Substitutions in a nanobody designed against a gamma-butyrobetaine hydroxylase-like protein

The target was a bacterial gamma-butyrobetaine hydroxylase-like N-terminal domain-containing protein.

Target sequence: MSPQKLEIENSDTLKITWNDNSVDKIKLVDLRKNCPCAICSSQEPGSDEMIVRRYIDSQVQVASISPVGQYAINIIWKDGHNTGIYEYDYLKELAGKFKVN

Starting nanobody, numbered sequentially along the chain: QVQLQESGGGLVQPGGSLRLSCAASGLTSSTRALGWFRQAPGKEREFVAMINWRGGNTDYADSVKGRFTISRDNGKNTVYLQMDSLKPEDTAVYYCAAAPFFIEGVGNEESFDSWGQGTQVTVSS

Here is the predicted structure of the unmutated complex.
Amino acid sequence: MSPQKLEIENSDTLKITWNDNSVDKIKLVDLRKNCPCAICSSQEPGSDEMIVRRYIDSQVQVASISPVGQYAINIIWKDGHNTGIYEYDYLKELAGKFKVN
Amino acid sequence: QVQLQESGGGLVQPGGSLRLSCAASGLTSSTRALGWFRQAPGKEREFVAMINWRGGNTDYADSVKGRFTISRDNGKNTVYLQMDSLKPEDTAVYYCAAAPFFIEGVGNEESFDSWGQGTQVTVSS
């Protein structure tokens, strides 16, 4: 499964139209919180102290999106963070986990 | 490997029209968008237009809306850029590009993974 269209909705949501015409939406803040790069993934998400991360606007606003092979996208954030490679299966997982109400 | 070849550039007077063509070969099932960028001397390459290869949706830069029209010929694997009401500021090298998905609003040249060699358009002052 691969995307056919990507767009930013309401300045806070990535809308993905997949090649089977299904649609997923993921909040940009949830994409940033779950960035899969080595630095971001080294955070201890299961800490009992309930680590709360504060994000400024540029950390959760997209500067650009580019393809990585035929299996992922790279999201470049306006704060310059550009090391997150989101596989299409991972995007589907995040969309299911963080359903937009 | 996707290969893109631009043609149709040239010299035109202000107010005139020109039609660029981009012949594509090696398109894969993962190619979803084709588009045009341009680069004027001393400036960064800028987005002009793109078309969703599957659905026909288009997106345009604000500077060319209403003057330029992107279109495709599926039988020839060819994308066209019809440029009307040309201005001296449209003078640039025009590049054809391809991408694995259609990106609305947040695409830039890094969103495109295949590029042509460019064709010069000169609008005489």

All structures and outcomes described here were computed predictions, and none came from an experiment.

Mutant 1. Following F101L+F102L+S111Y, the target was predicted to be bound less well than by the parent (the best design so far, here the starting nanobody). CDR3 exchanged two aromatic rings for leucines and a small serine for tyrosine. Neither design could be placed confidently on the target, so no contact explained the decline.

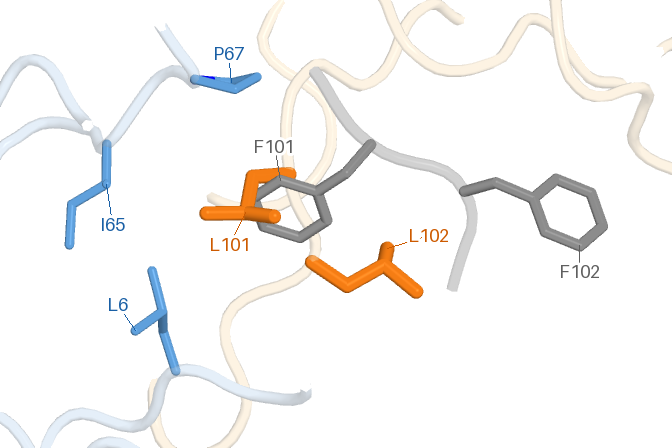
F101L and F102L near target Leu6, Ile65 and Pro67, with the parent laid onto the mutant's pose, old side chains in gray, new ones in orange and target residues in blue. Only one of the repeated predictions is pictured each time, with dashes for its possible hydrogen bonds; the text goes by what most predictions agree on, which may be fewer bonds.

Mutant 2. Carrying I103E, the binder was expected to bind worse than the parent. A hydrophobic CDR3 side chain became charged, which is costly if it must be buried. The pose remained uncertain, however, so that explanation could not be checked.

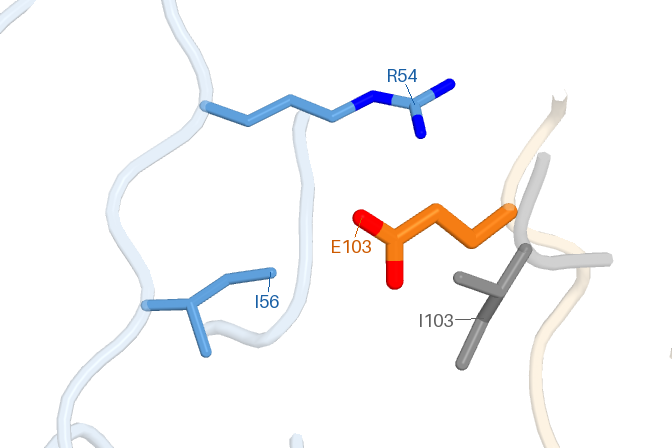
I103E near target Arg54 and Ile56, with the parent laid onto the mutant's pose.

Mutant 3. With R32W+I103L+S111N, predicted affinity decreased. CDR1 received a bulky aromatic residue, alongside two milder changes in CDR3. There was still no reliable pose, and the loss could not be assigned to any one substitution.

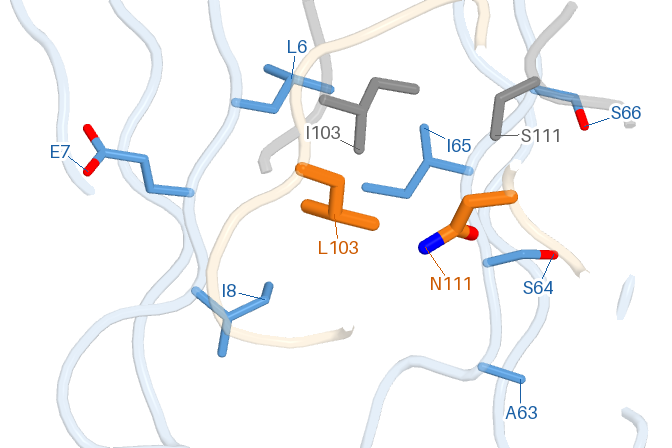
I103L and S111N beside target Leu6 to Ile8 and Ala63 to Ser66.

Mutant 4. Following E104S, modelled binding was about as good as the parent's. Removing this CDR3 charge left the binder's placement unresolved, so the result said little about what the glutamate could do at an interface. The starting nanobody remained the parent.

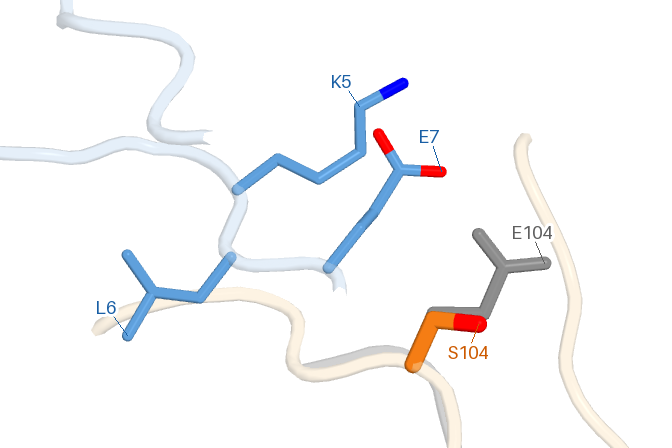
E104S beside target Lys5, Leu6 and Glu7.

Mutant 5. Carrying F101W, the binder was predicted to bind worse than the parent. Tryptophan kept this CDR3 position aromatic but added bulk and a polar NH. With neither pose trustworthy, contacts offered no reason for the drop.

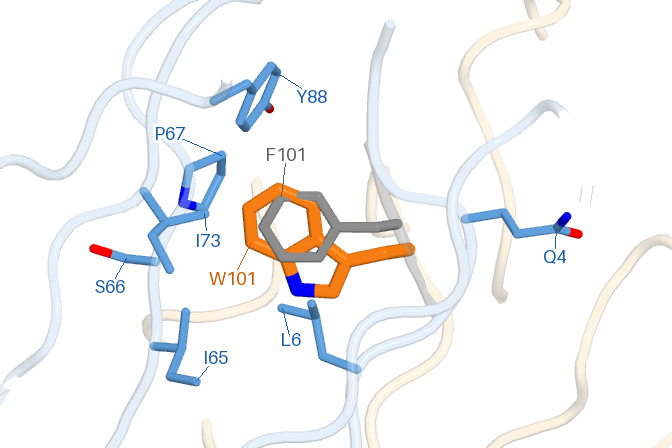
F101W among target Gln4, Leu6, Ile65, Pro67, Ile73 and Tyr88.

Mutant 6. With R32N, predicted affinity rose greatly. A confident pose emerged, in which Asn32 of CDR1 rested against target Gln4. Nearby, CDR3 Phe102 made backbone hydrogen bonds to target Gln4 and Leu6, as when a loop pairs with the edge of a strand. A short, neutral side chain may have allowed this approach where a long, charged arginine did not. This mutant became the parent.

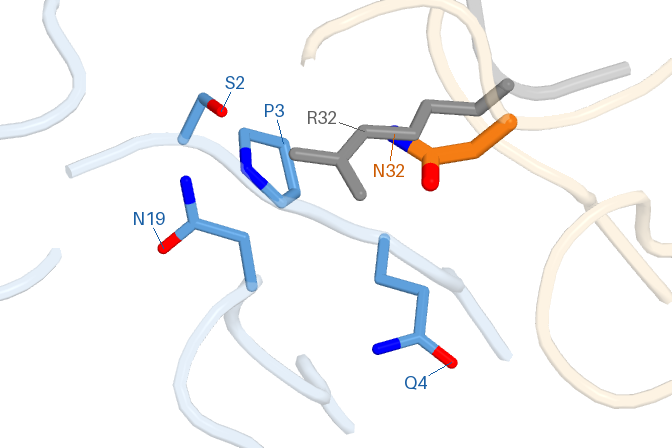
R32N beside target Ser2, Pro3, Gln4 and Asn19.

Mutant 7. Following R54F, the target was expected to be bound less well than by the parent. Arg54 in CDR2 had lain against target Gln4, whereas phenylalanine found no lasting partner. CDR3 Val106 and Ser111 gained contact with target Ile65, but binder Glu104 lost its salt bridge to target Lys5 and its backbone bond to Ile8, and binder Gly107 lost its backbone bond to target Ala63. The new contacts apparently did not compensate.

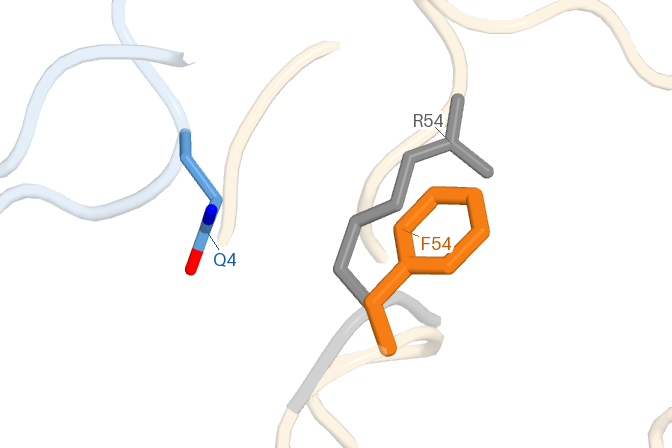
R54F beside target Gln4.

Mutant 8. Carrying F102P+I103L+S111E, the binder was modelled as binding far worse than the parent, and its pose became uncertain. In the parent's CDR3, Phe102 had paired with the target backbone and leaned on Lys5, Ile103 had packed against target Leu6 and Ile65, and Ser111 had only grazed target Ile65 to Pro67. Proline has no backbone NH to donate, making F102P a plausible cause, although it was not tested alone.

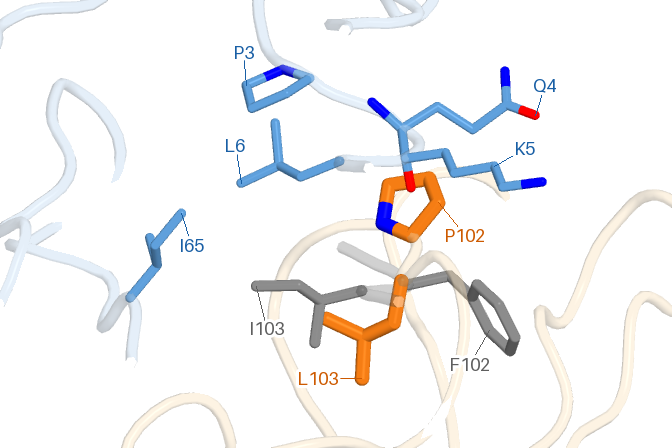
F102P and I103L beside target Pro3 to Leu6 and Ile65, with the mutant laid onto the parent's pose.

Mutant 9. With S30G+R54K+D113T, predicted affinity increased. CDR1 position 30 gave up a faint contact with target Gln70, CDR2 position 54 left target Gln4, and CDR3 position 113 still only brushed target Pro67. Elsewhere, binder Val106 gained packing and a backbone bond with target Ile65, and binder Asn108 hydrogen-bonded to target Ser64. Lost were the contacts of binder Phe101 with target Ile65, Ile103 with Leu6, and the Glu104 salt bridge to Lys5. The benefit may have been indirect, and no single substitution could be credited. All three were carried forward in the new parent.

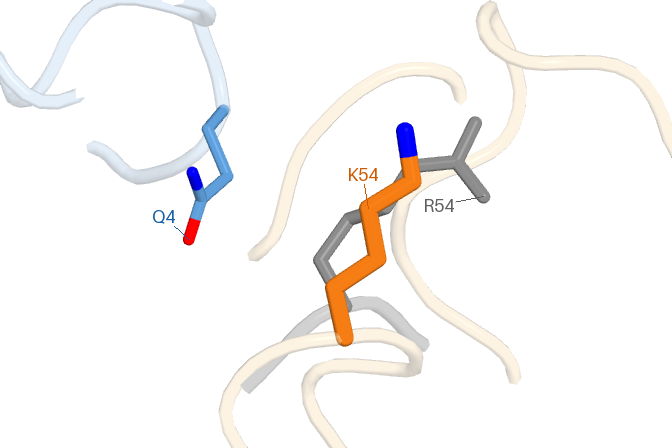
R54K beside target Gln4.

Mutant 10. Following V106F, modelled binding matched the parent's. In CDR3, valine had packed against target Ile8, Val62 and Ile65. Phenylalanine kept Ile8 and Val62 and reached Ala63 and Ser64, but lost Ile65, including the backbone bond. Binder Ser29 and Asn32 gained hydrogen bonds to target Asn19 and binder Ile103 regained target Leu6, while binder Asn108 lost its bond to target Ser64. The patch seemed to accept either hydrophobic residue, and valine was kept.

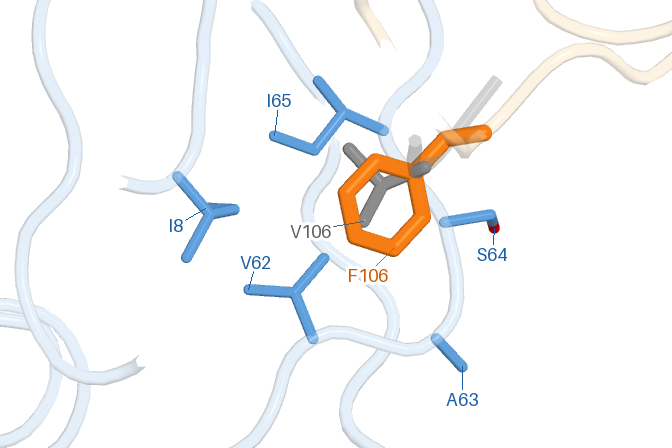
V106F beside target Ile8 and Val62 to Ile65.

Mutant 11. Carrying N108T, the binder was predicted to bind much like the parent. This CDR3 position still touched target Ser64 but no longer hydrogen-bonded to it. That bond was probably worth little, as is common where water can take a partner's place. The parent was unchanged.

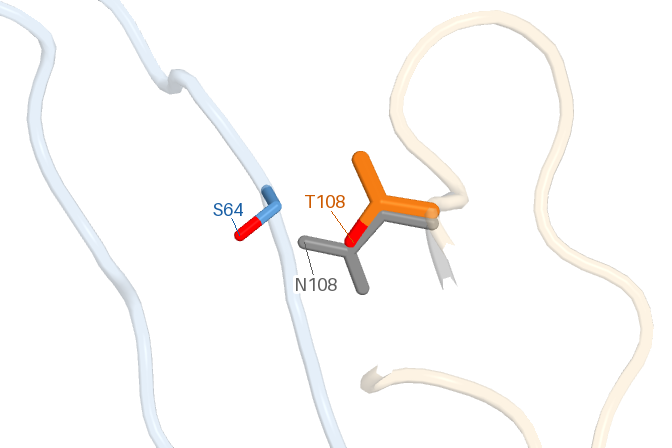
N108T beside target Ser64.

Mutant 12. With E110S, expected affinity stayed about the same. The CDR3 glutamate had only skimmed target Ser66 and Pro67, whereas serine hydrogen-bonded to Ser66. The new bond may merely have replaced one to water, and the substitution was not kept.

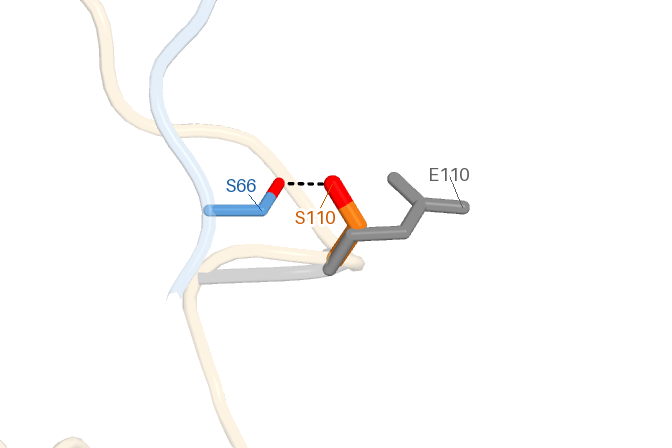
E110S beside target Ser66.

Mutant 13. Following N57Y, the target was predicted to be bound less well than by the parent. Asn57 in CDR2 had scarcely reached target Lys5. Tyrosine packed against it, and binder Glu104 recovered its salt bridge to the same lysine. Both changes looked favorable, so the contacts did not account for the decline.

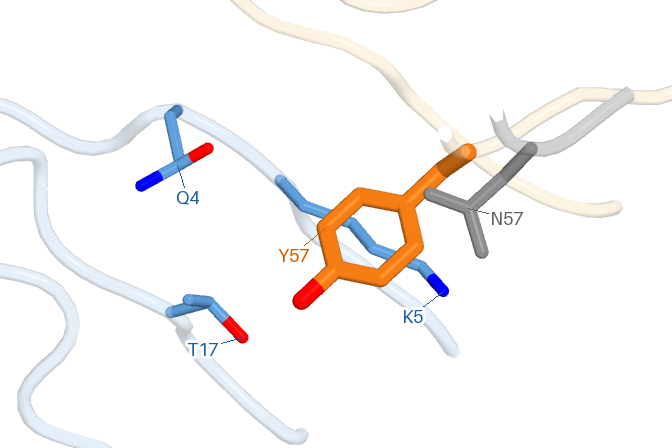
N57Y near target Gln4, Lys5 and Thr17.

Mutant 14. Carrying F102L, the binder was expected to bind far worse than the parent. Leucine preserved the backbone bonds to target Gln4 and Leu6 and still touched Lys5. Binder Glu104 gained contacts with target Lys5 and Ile8, while binder Val106 lost target Ile65 and Asn108 lost its bond to target Ser64. These exchanges did not readily explain so large a fall. The flat ring may have covered the lysine's aliphatic chain, or supported CDR3, better than leucine could.

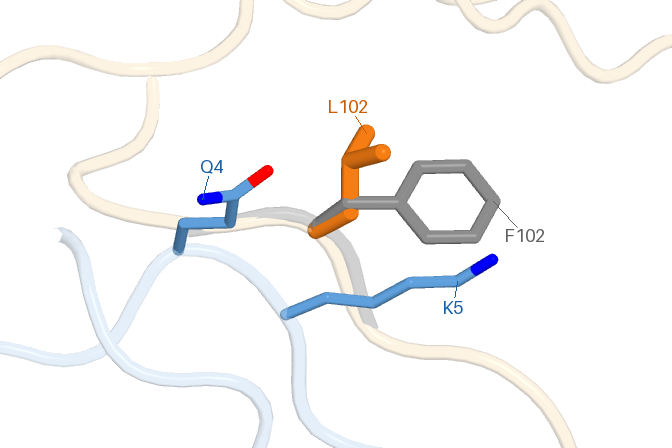
F102L beside target Gln4 and Lys5.

Mutant 15. With N32D+P100R+F102E, predicted affinity fell sharply and no dependable pose remained. Binder Asn32 had packed against target Gln4, Pro100 against Pro67, and Phe102 against Lys5. Placing charges at these close contacts probably carried a desolvation cost, and losing proline may have loosened CDR3. The individual effects could not be separated.

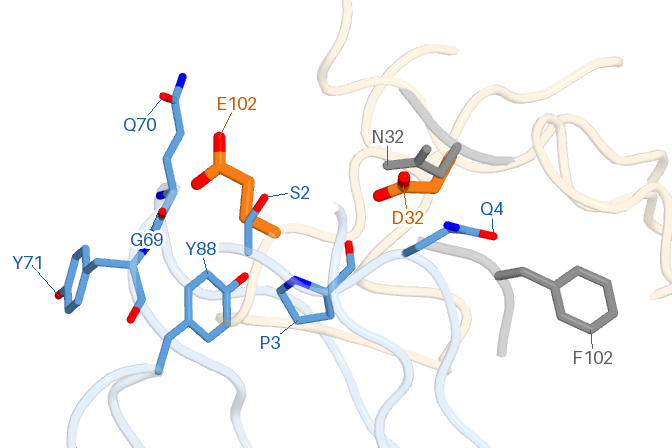
F102E and N32D near target Ser2 to Gln4 and Gly69 to Tyr71, with the mutant laid onto the parent's pose.

Mutant 16. Following I103L, modelled binding was far better than the parent's. Isoleucine had touched only target Ile65, whereas leucine spanned Leu6 and Ile65. Branching farther from the backbone may have let it fit between these two strands. Binder Phe101 regained target Ile65, and binder Glu104 recovered its Lys5 salt bridge and packed against target Glu7. The Val106 and Asn108 contacts lost in mutant 14 were lost here too, suggesting that they were dispensable. This mutant became the parent. I103L had also appeared in mutants 3 and 8, where the accompanying substitutions or a different parent may have hidden its value.

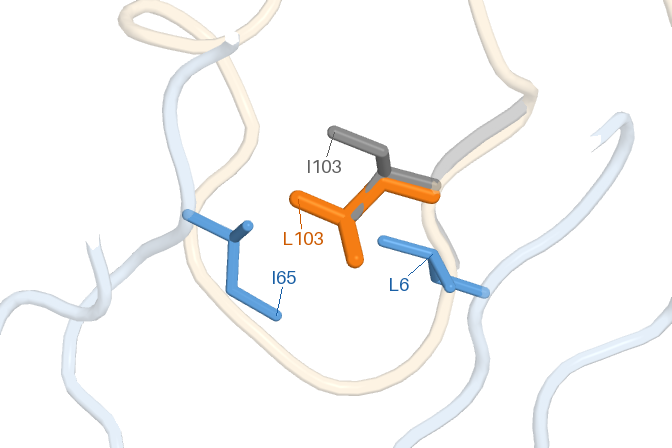
I103L beside target Leu6 and Ile65.

Mutant 17. Carrying P100V+F101E+S111P, the binder was predicted to bind far worse than the parent and could no longer be placed with confidence. In CDR3, Phe101 had nestled among target Pro3, Gln4, Leu6, Ile65, Pro67 and Ile73, a largely hydrophobic site ill suited to glutamate. Pro100 had packed against target Pro67, and Ser111 had made a backbone bond to target Ile65 that proline could disrupt. Any of the three might have contributed.

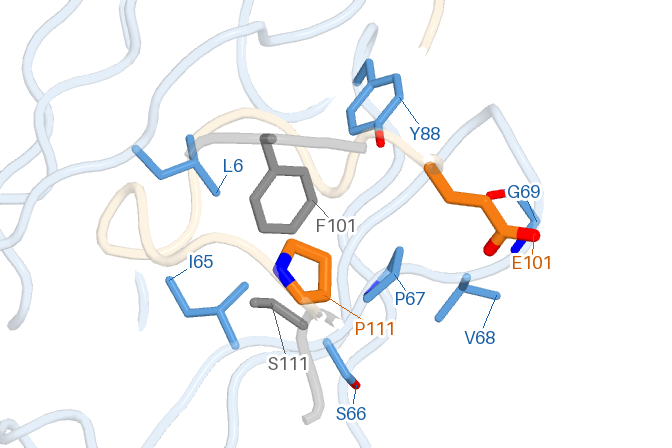
F101E and S111P near target Leu6, Ile65 to Gly69 and Tyr88, with the mutant laid onto the parent's pose.

The best design overall was mutant 16, carrying S30G+R32N+R54K+I103L+D113T. It had a confident modelled interface and was predicted to bind far better than the starting nanobody.

Final sequence: QVQLQESGGGLVQPGGSLRLSCAASGLTSGTNALGWFRQAPGKEREFVAMINWKGGNTDYADSVKGRFTISRDNGKNTVYLQMDSLKPEDTAVYYCAAAPFFLEGVGNEESFTSWGQGTQVTVSS

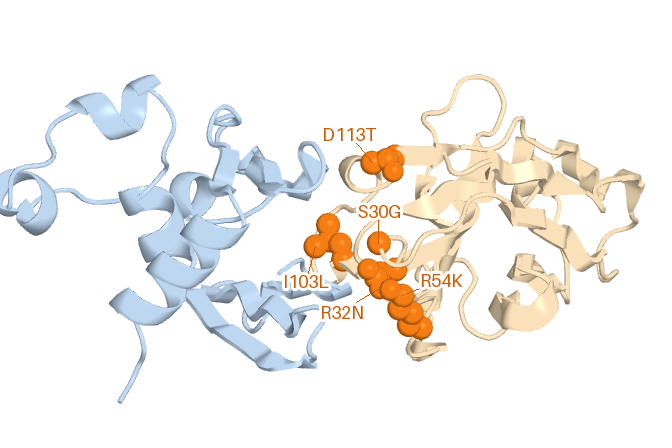
The final complex, with the target in pale blue, the binder in pale orange and side chains that differ from the start as orange spheres.

The predictions favored a CDR3 that paired its backbone with two target strands and filled the hydrophobic surface between them. Binder Phe102 and Glu104 bonded along target Gln4, Leu6 and Ile8, while binder Gly107 and Ser111 bonded to target Ala63 and Ile65. The preferred side chains were phenylalanine at 101 in the hydrophobic site, phenylalanine at 102 against target Lys5, leucine at 103 across target Leu6 and Ile65, and small, neutral asparagine at 32 beside target Gln4. Binder Pro100 and Thr113 rested on target Pro67. Glu104 formed a salt bridge with target Lys5 but also lay near the like-charged Glu7, and its value in this pose was untested. Binder position 106 accepted either valine or phenylalanine, and 108 and 110 tolerated small polar replacements.

The predictions disfavored replacing either phenylalanine, even conservatively, putting glutamate at 103, or adding aromatic bulk at CDR2 positions 54 and 57. Charges at 32 and 100 to 102, and prolines at backbone-pairing positions, also looked best avoided, although that evidence came mostly from combined substitutions.